User: What surface does the binder cover on this target, a nucleotidyltransferase domain-containing protein from a Chloroflexota bacterium?

Target: MQSDASAMISEAKHAILEKAGKHVRLLVLYGSEARREATPESDIDLLVVLDVRDASAEQLMEDAVYDVMWKHGFPRLVSLCFMTAGDFQRQSQRGYSFVRNVEEEGIVLWQAA

Starting minibinder: SPLSVEEARRILEEAAARPGTSIEEVKALGLEMLRRMEDREDSKELYRVLNEILKEMEDREAANAAQ

Computed backbone of the complex, before any changes:
């Protein structure tokens, strides 16, 4: 049986990149879906790594992801977390658990050249 | 009657403030509300409200873990 998560992840990736791709350095699936521990109710967690924080671009990405969820009837939430590349690097160097988990378990969906 | 965004916000804020309520429980509650909303624009606003509340809960947990 094909998972609705796979379709939603692909659609979310494309929608984010279409709306604001020039702002995105890295897009990573993390959390229980990336660990293959998700239940049918688990969130789909996406990390969006940007060069700089930009409230307008971030809202466009949130709206795009909302449209994907609406289209599918909200079988589960897609949650976005935003970080700058600088913050990601700094937290990686300091060993913070969130970034460590992303590095160990995350699935890179897209990366800027 | 249809669930309003204002009523949904109040319910979510009360749940988030209750001691012992997990982020996952608030997400599940918000998801159920989103499924019940009939108006697309109201649903979109509720999604934004849910994200705001979840962010505040996450920040609170991070601050507590740093102590």
């Amino acid at each position: 049986m094909q998972s609705d998560a796979s379709a939603m992840i692909s659609e979310a990736k494309h929608a984010i990149l279409e709306k604001a791709g020039k702002h995105v350095r890295l897009l990573v699936l993390y959390g229980s879906e990336a660990r293959r521990e998700a239940t049918p109710e688990s969130d789909i967690d996406l990390l969006v790594v940007l060069d700089v924080r930009d409230a307008s671009a971030e809202q466009l990405m949130e709206d795009a992801v909302y449209d994907v969820m609406w289209k599918h009837g909200f079988p589960r939430l897609v949650s976005l977390c935003f970080m700058t590349a600088g913050d990601f690097q700094r937290q990686s160097q300091r060993g913070y658990s969130f970034v460590r988990n992303v590095e160990e378990e995350g699935i890179v969906l897209w990366q800027a050249a | 009657s249809p669930l309003s965004v204002e009523e949904a916000r109040r319910i979510l804020e009360e749940a988030a403030a209750r001691p012992g309520t997990s982020i996952e429980e608030v997400k599940a509650l918000g998801l159920e509300m989103l499924r019940r909303m009939e108006d697309r624009e109201d649903s979109k606003e509720l999604y934004r409200v849910l994200n705001e509340i979840l962010k505040e809960m996450e920040d609170r947990e991070a601050a507590n873990a740093a102590q």

Reply: Its second and third helices cover a target helix bearing Glu62, Asp63, Tyr66 and Asp67, and the neighboring loop from Phe74 to Leu77. All structures and outcomes here are predictions, with no binding measurements behind them.

User: The first mutant has L34Y and R40Y. Binder Leu34 rests on target Phe74, while binder Arg40 meets Tyr66 and Trp70 and forms a salt bridge with Asp67. What happens?

Reply: The pair gives a predicted loss. Tyr34 adds contact with target Leu77, but Tyr40 trades the salt bridge for a hydrogen bond. Either change could be responsible.

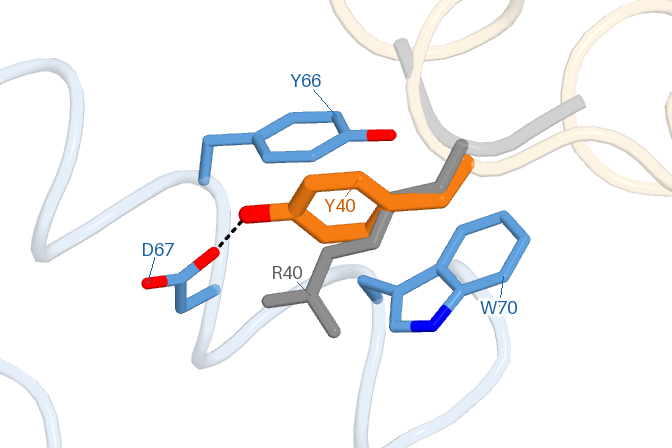
R40Y near target Tyr66, Asp67 and Trp70, with the old side chain gray, the new one orange and target residues blue. These views use one predicted model apiece and draw its polar contacts as dashes; the discussion ignores those that don't recur across predictions.

User: What about L31Y? Binder Leu31 nestles against target Phe74, Arg76 and Leu77.

Reply: A loss is predicted, and the binder's placement becomes uncertain. Tyrosine may be too bulky for this spot.

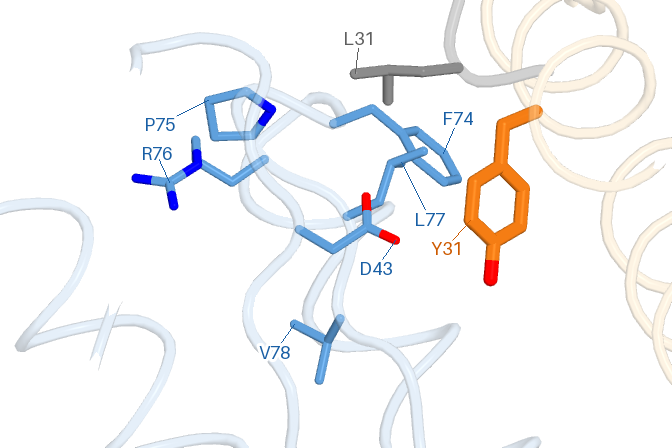
L31Y beside target Phe74, Arg76 and Leu77.

User: And K27W with R35W? Binder Lys27 pairs with target Asp43 and touches Leu77; binder Arg35 hydrogen-bonds to the backbone of Phe74 and Pro75.

Reply: The predicted loss is large, with no reliable binding arrangement. Two rigid rings probably substitute poorly for flexible polar side chains, though their effects cannot be separated.

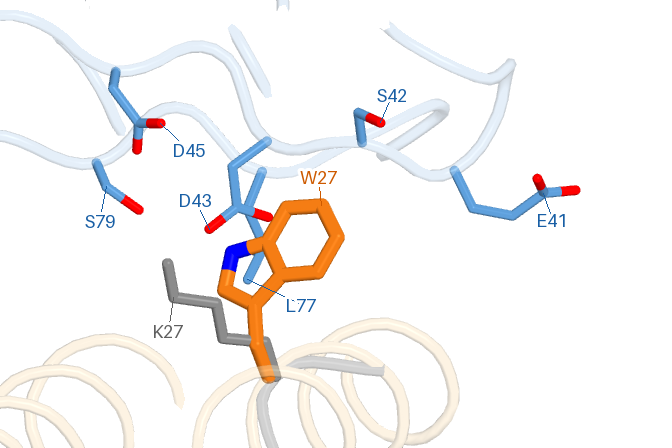
K27W, overlaid on the earlier pose, near target Asp43, Asp45 and Leu77.

User: Does E52A matter? Binder Glu52 has no lasting contact with the target.

Reply: The prediction is essentially unchanged. Alanine makes no lasting contact either.

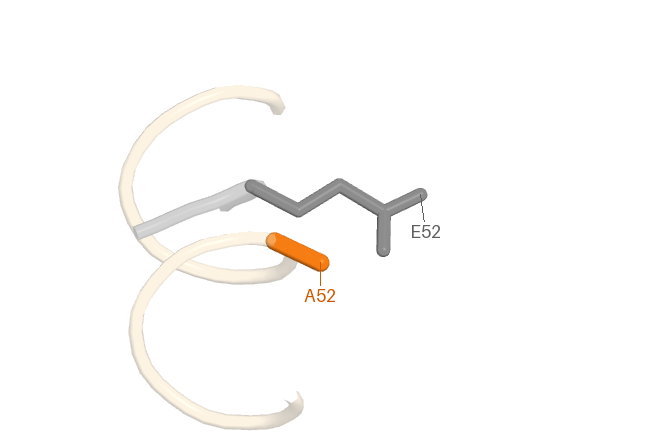
E52A, with no target residue close enough to draw.

User: Next come L34I and S43W. Binder Leu34 touches target Phe74, and binder Ser43 hydrogen-bonds to Tyr66 and touches Trp70.

Reply: They bring a large predicted loss and an uncertain placement. Tryptophan may crowd the target's rings, but isoleucine's different branching could also contribute.

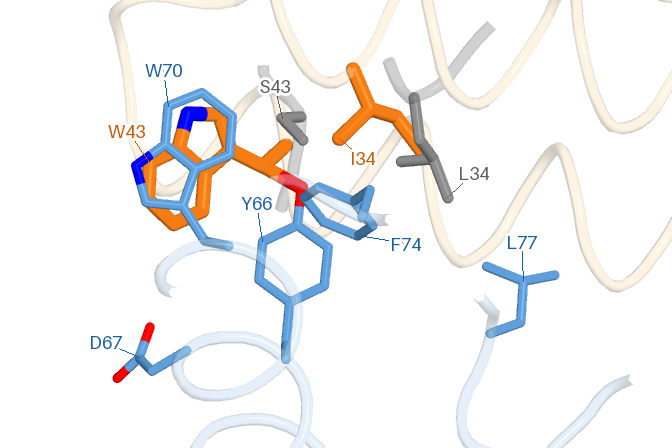
S43W and L34I near target Tyr66, Trp70 and Phe74.

User: How do Y47H and R48E fare? Binder Tyr47 lies against target Glu62, Tyr66 and Met69, hydrogen-bonding to Glu62 and the Val78 backbone. Binder Arg48 pairs with Asp63.

Reply: Again the predicted loss is large, and no dependable pose emerges. Histidine lacks tyrosine's reach, and glutamate would put a negative charge beside target Asp63. Either could hurt.

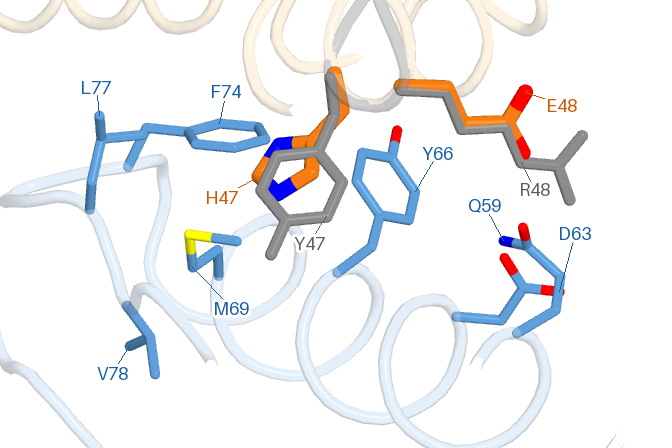
Y47H and R48E, overlaid on the earlier pose, near target Asp63, Tyr66 and Val78.

User: What of K27Q with D59M? Binder Lys27 has its salt bridge to target Asp43, while binder Asp59 makes no consistent contact.

Reply: A large predicted gain makes this mutant the running best. Gln27 hydrogen-bonds to target Asp43 and still touches Leu77, and Met59 reaches target Phe98. Binder Lys44 also gains a salt bridge to Asp67. Covering an aromatic ring with methionine plausibly helps, but neither change is tested alone.

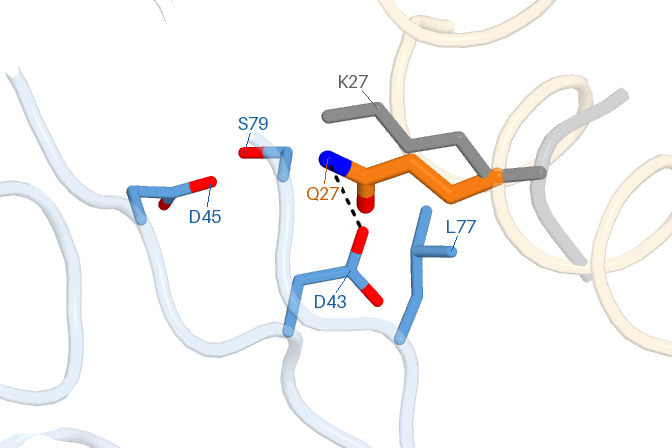
K27Q beside target Asp43, Asp45 and Leu77.

User: On that background, what does S43G do? Binder Ser43 still hydrogen-bonds to target Tyr66.

Reply: It yields a predicted gain and is carried forward. Glycine only grazes Tyr66, but binder Leu34 now reaches that ring, and binder Lys44 regains contact with Asp63. Glycine usually destabilizes helices, yet here removing the side chain may let the surfaces settle closer.

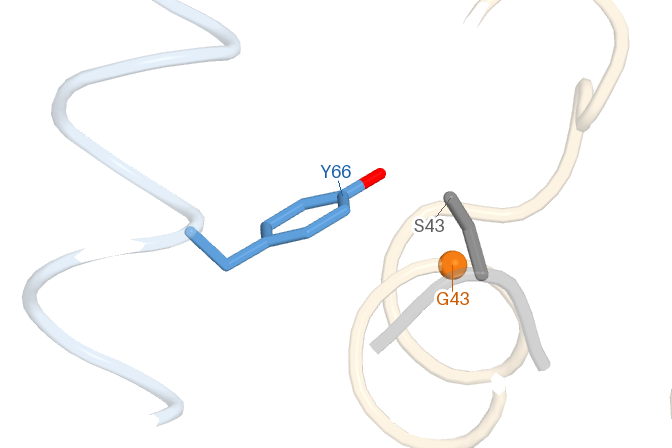
S43G beside target Tyr66.

User: Then R40K with G43M? Binder Arg40 contacts target Asp67 and Trp70, and binder Gly43 just brushes Tyr66.

Reply: Against the running best, this is a large predicted loss. Lys40 keeps the salt bridge, and Met43 touches target Tyr66, Trp70 and Phe74. However, binder Leu31 loses Leu77, Leu34 loses Tyr66, and Arg35 no longer rests on Phe74. Methionine may wedge the surfaces apart, although lysine's share is unknown.

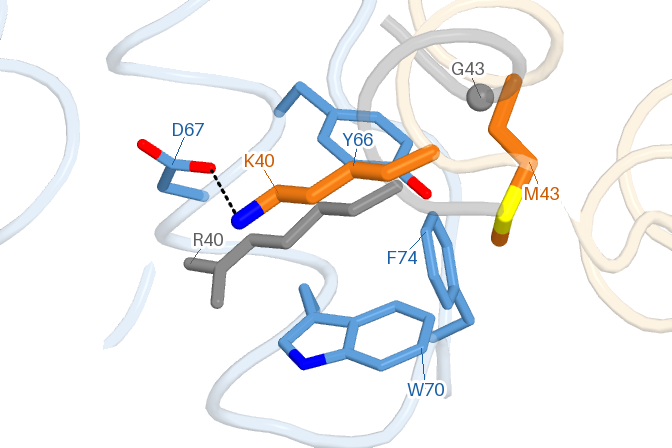
R40K and G43M near target Tyr66, Asp67, Trp70 and Phe74.

User: How about L31M, where the binder's leucine meets target Phe74, Arg76 and Leu77?

Reply: The result is a predicted loss. Methionine touches the same three residues, but binder Leu34 slips off Tyr66. Since tyrosine also does worse here, leucine's compact, branched shape seems to matter.

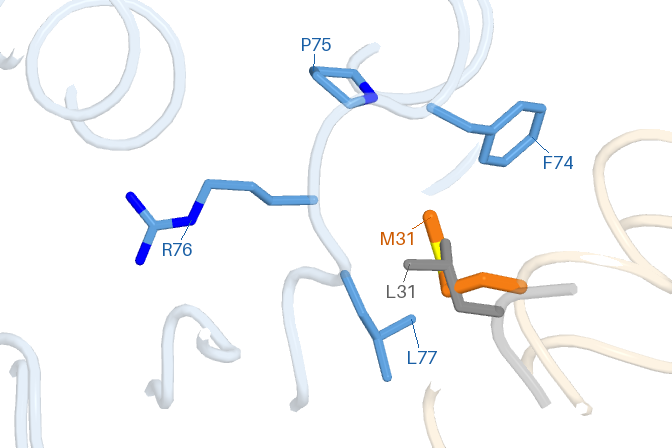
L31M beside target Phe74, Arg76 and Leu77.

User: What follows from E58I and A62S? Binder Glu58 skims target Tyr30, Cys81 and Phe98, and binder Ala62 has no regular partner.

Reply: A gain is predicted, and both changes join the running best. Ile58 lies against target Phe98, Ser62 hydrogen-bonds to the backbone of Ser97 and Phe98, and binder Met59 adds contact with Met83. Nonpolar cover and backbone bonding may both help anchor this end of the helix.

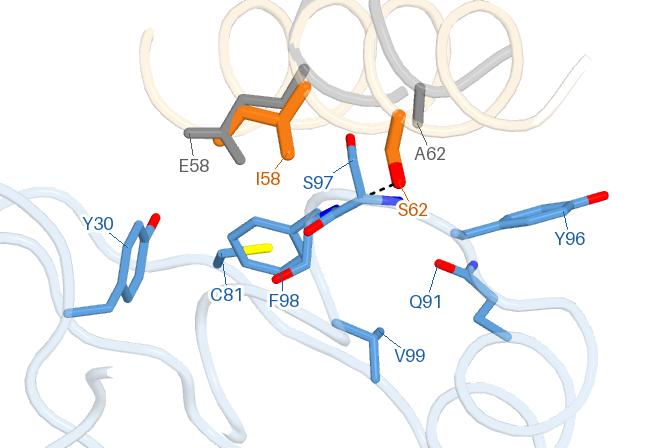
E58I and A62S near target Tyr30, Cys81, Ser97 and Phe98.

User: And D42L with V49I? Neither binder residue engages the target consistently.

Reply: The predicted outcome is level with the running best. Neither replacement finds a partner, so the added nonpolar surface appears to go unused.

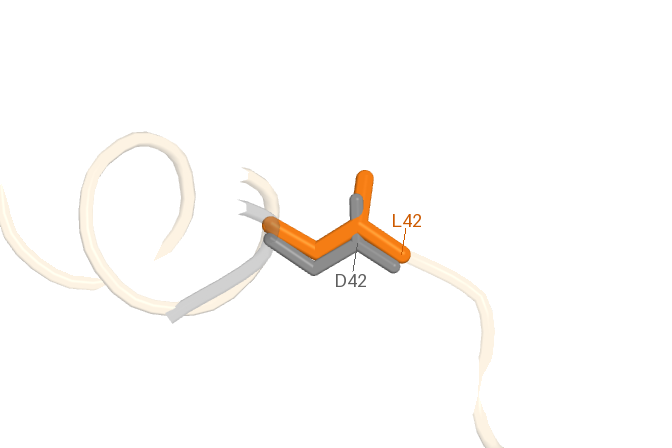
D42L, with no target residue near enough to show.

User: What does R40P do, given binder Arg40's salt bridge to target Asp67 and its contact with Trp70?

Reply: It makes no appreciable predicted difference, so arginine stays. Proline loses both contacts and only skims Tyr66. The salt bridge thus looks dispensable here, perhaps because binder Lys44 also pairs with Asp67, and proline is often tolerated at the start of a helix.

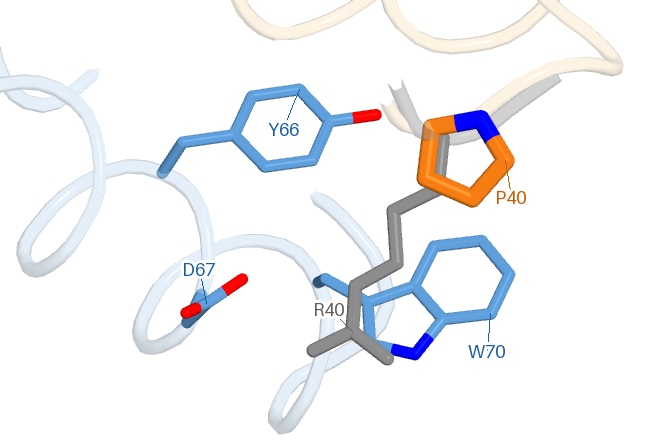
R40P near target Tyr66, Asp67 and Trp70.

User: What about A63R with A66N? Both binder alanines touch target Tyr96.

Reply: Neither gain nor loss is predicted. Arg63 gives up its contact while Asn66 keeps one, suggesting that this edge is forgiving.

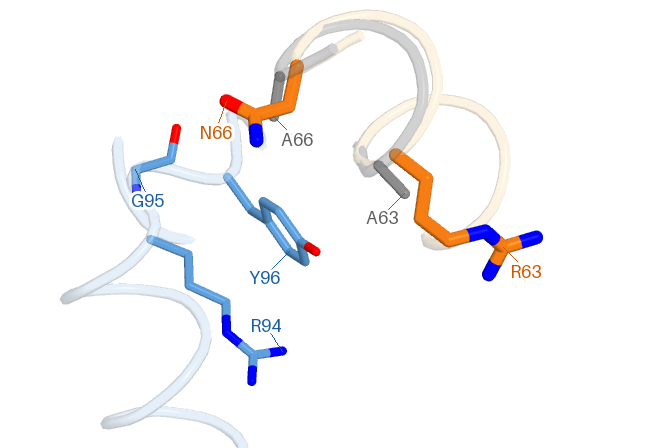
A63R and A66N near target Arg94, Gly95 and Tyr96.

User: And A66N alone, from the same alanine against target Tyr96?

Reply: The prediction again holds steady, and alanine stays. Asn66 adds a hydrogen bond to the target's Arg94 backbone, which may simply replace bonds to water.

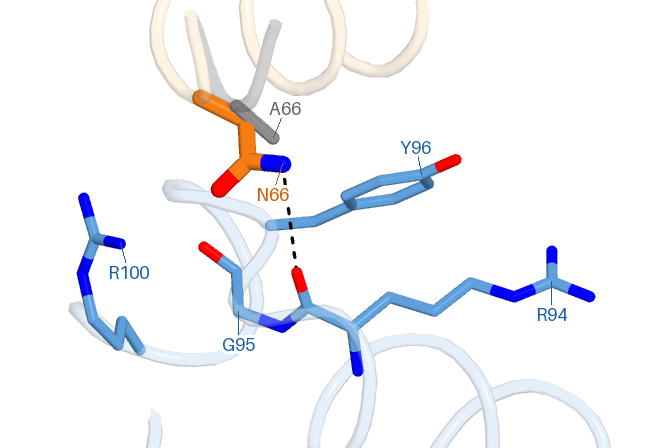
A66N near target Arg94 and Tyr96.

User: How does Y47W fare? Binder Tyr47 now contacts target Glu62, Val65, Tyr66, Met69, Leu77 and Val78, hydrogen-bonding to the Val78 backbone.

Reply: It causes a large predicted loss. Tryptophan extends to target Ser79 and Leu80 and bonds to the Glu62 backbone, but the Val78 bond disappears. Binder Asn51 loses its bond to Glu62 and its packing against Leu80, and binder Leu34 leaves Tyr66. The larger ring probably disturbs a site suited to tyrosine's shape and hydroxyl.

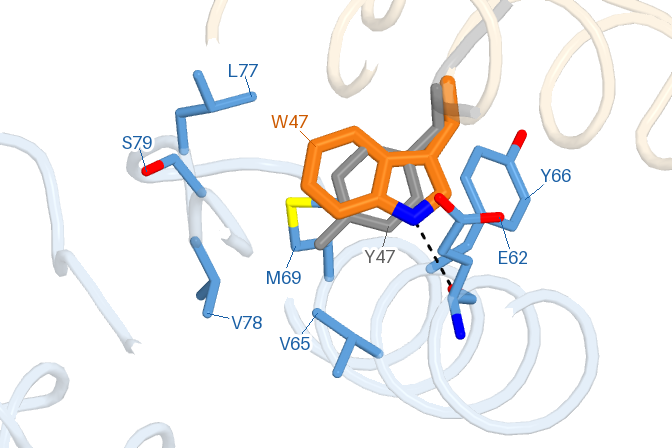
Y47W among target Glu62, Val65, Tyr66, Met69, Leu77 and Val78.

User: Which design comes out best overall?

Reply: The one carrying K27Q, S43G, E58I, D59M and A62S, with a large predicted gain over the start and a confidently modelled interface.

Final sequence: SPLSVEEARRILEEAAARPGTSIEEVQALGLEMLRRMEDREDGKELYRVLNEILKEMIMRESANAAQ

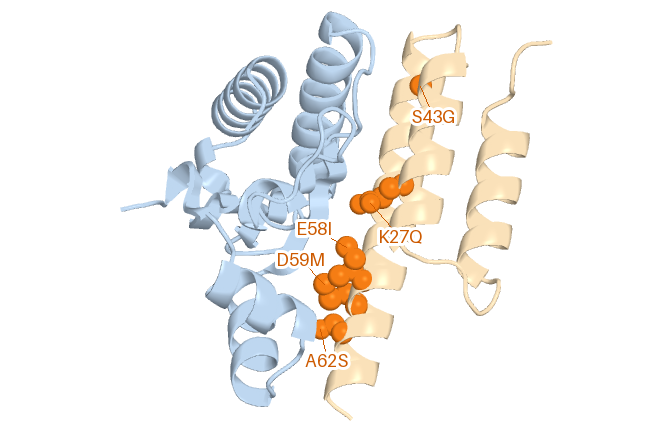
The final complex, with the target pale blue, the binder pale orange and the changed side chains as orange spheres.

User: So what does this target want from a binder?

Reply: At the center, the predictions favor binder Tyr47 bonded to the target's Val78 backbone, leucines at 31 and 34 against the Phe74 loop, and glycine at 43 beside Tyr66. Around that core, the best design keeps binder Arg35 on the loop backbone, Lys44 and Arg48 facing target Asp67 and Asp63, and Asn51 bonded to Glu62, though these are not tested singly.

Toward the ends, the favored changes come in pairs: glutamine at binder position 27 near target Asp43 with methionine at 59 on Phe98, and isoleucine at 58 on the same ring with serine at 62 bonding to the adjacent backbone.

The predictions argue against replacing binder Leu31 or enlarging Tyr47 and, less directly, against bulk at 43, tryptophans at 27 and 35, or an acid at 48. The changes tried at 42, 49, 52, 63 and 66 make little difference, and extra contacts offer no assured benefit, especially when they displace those of neighboring residues.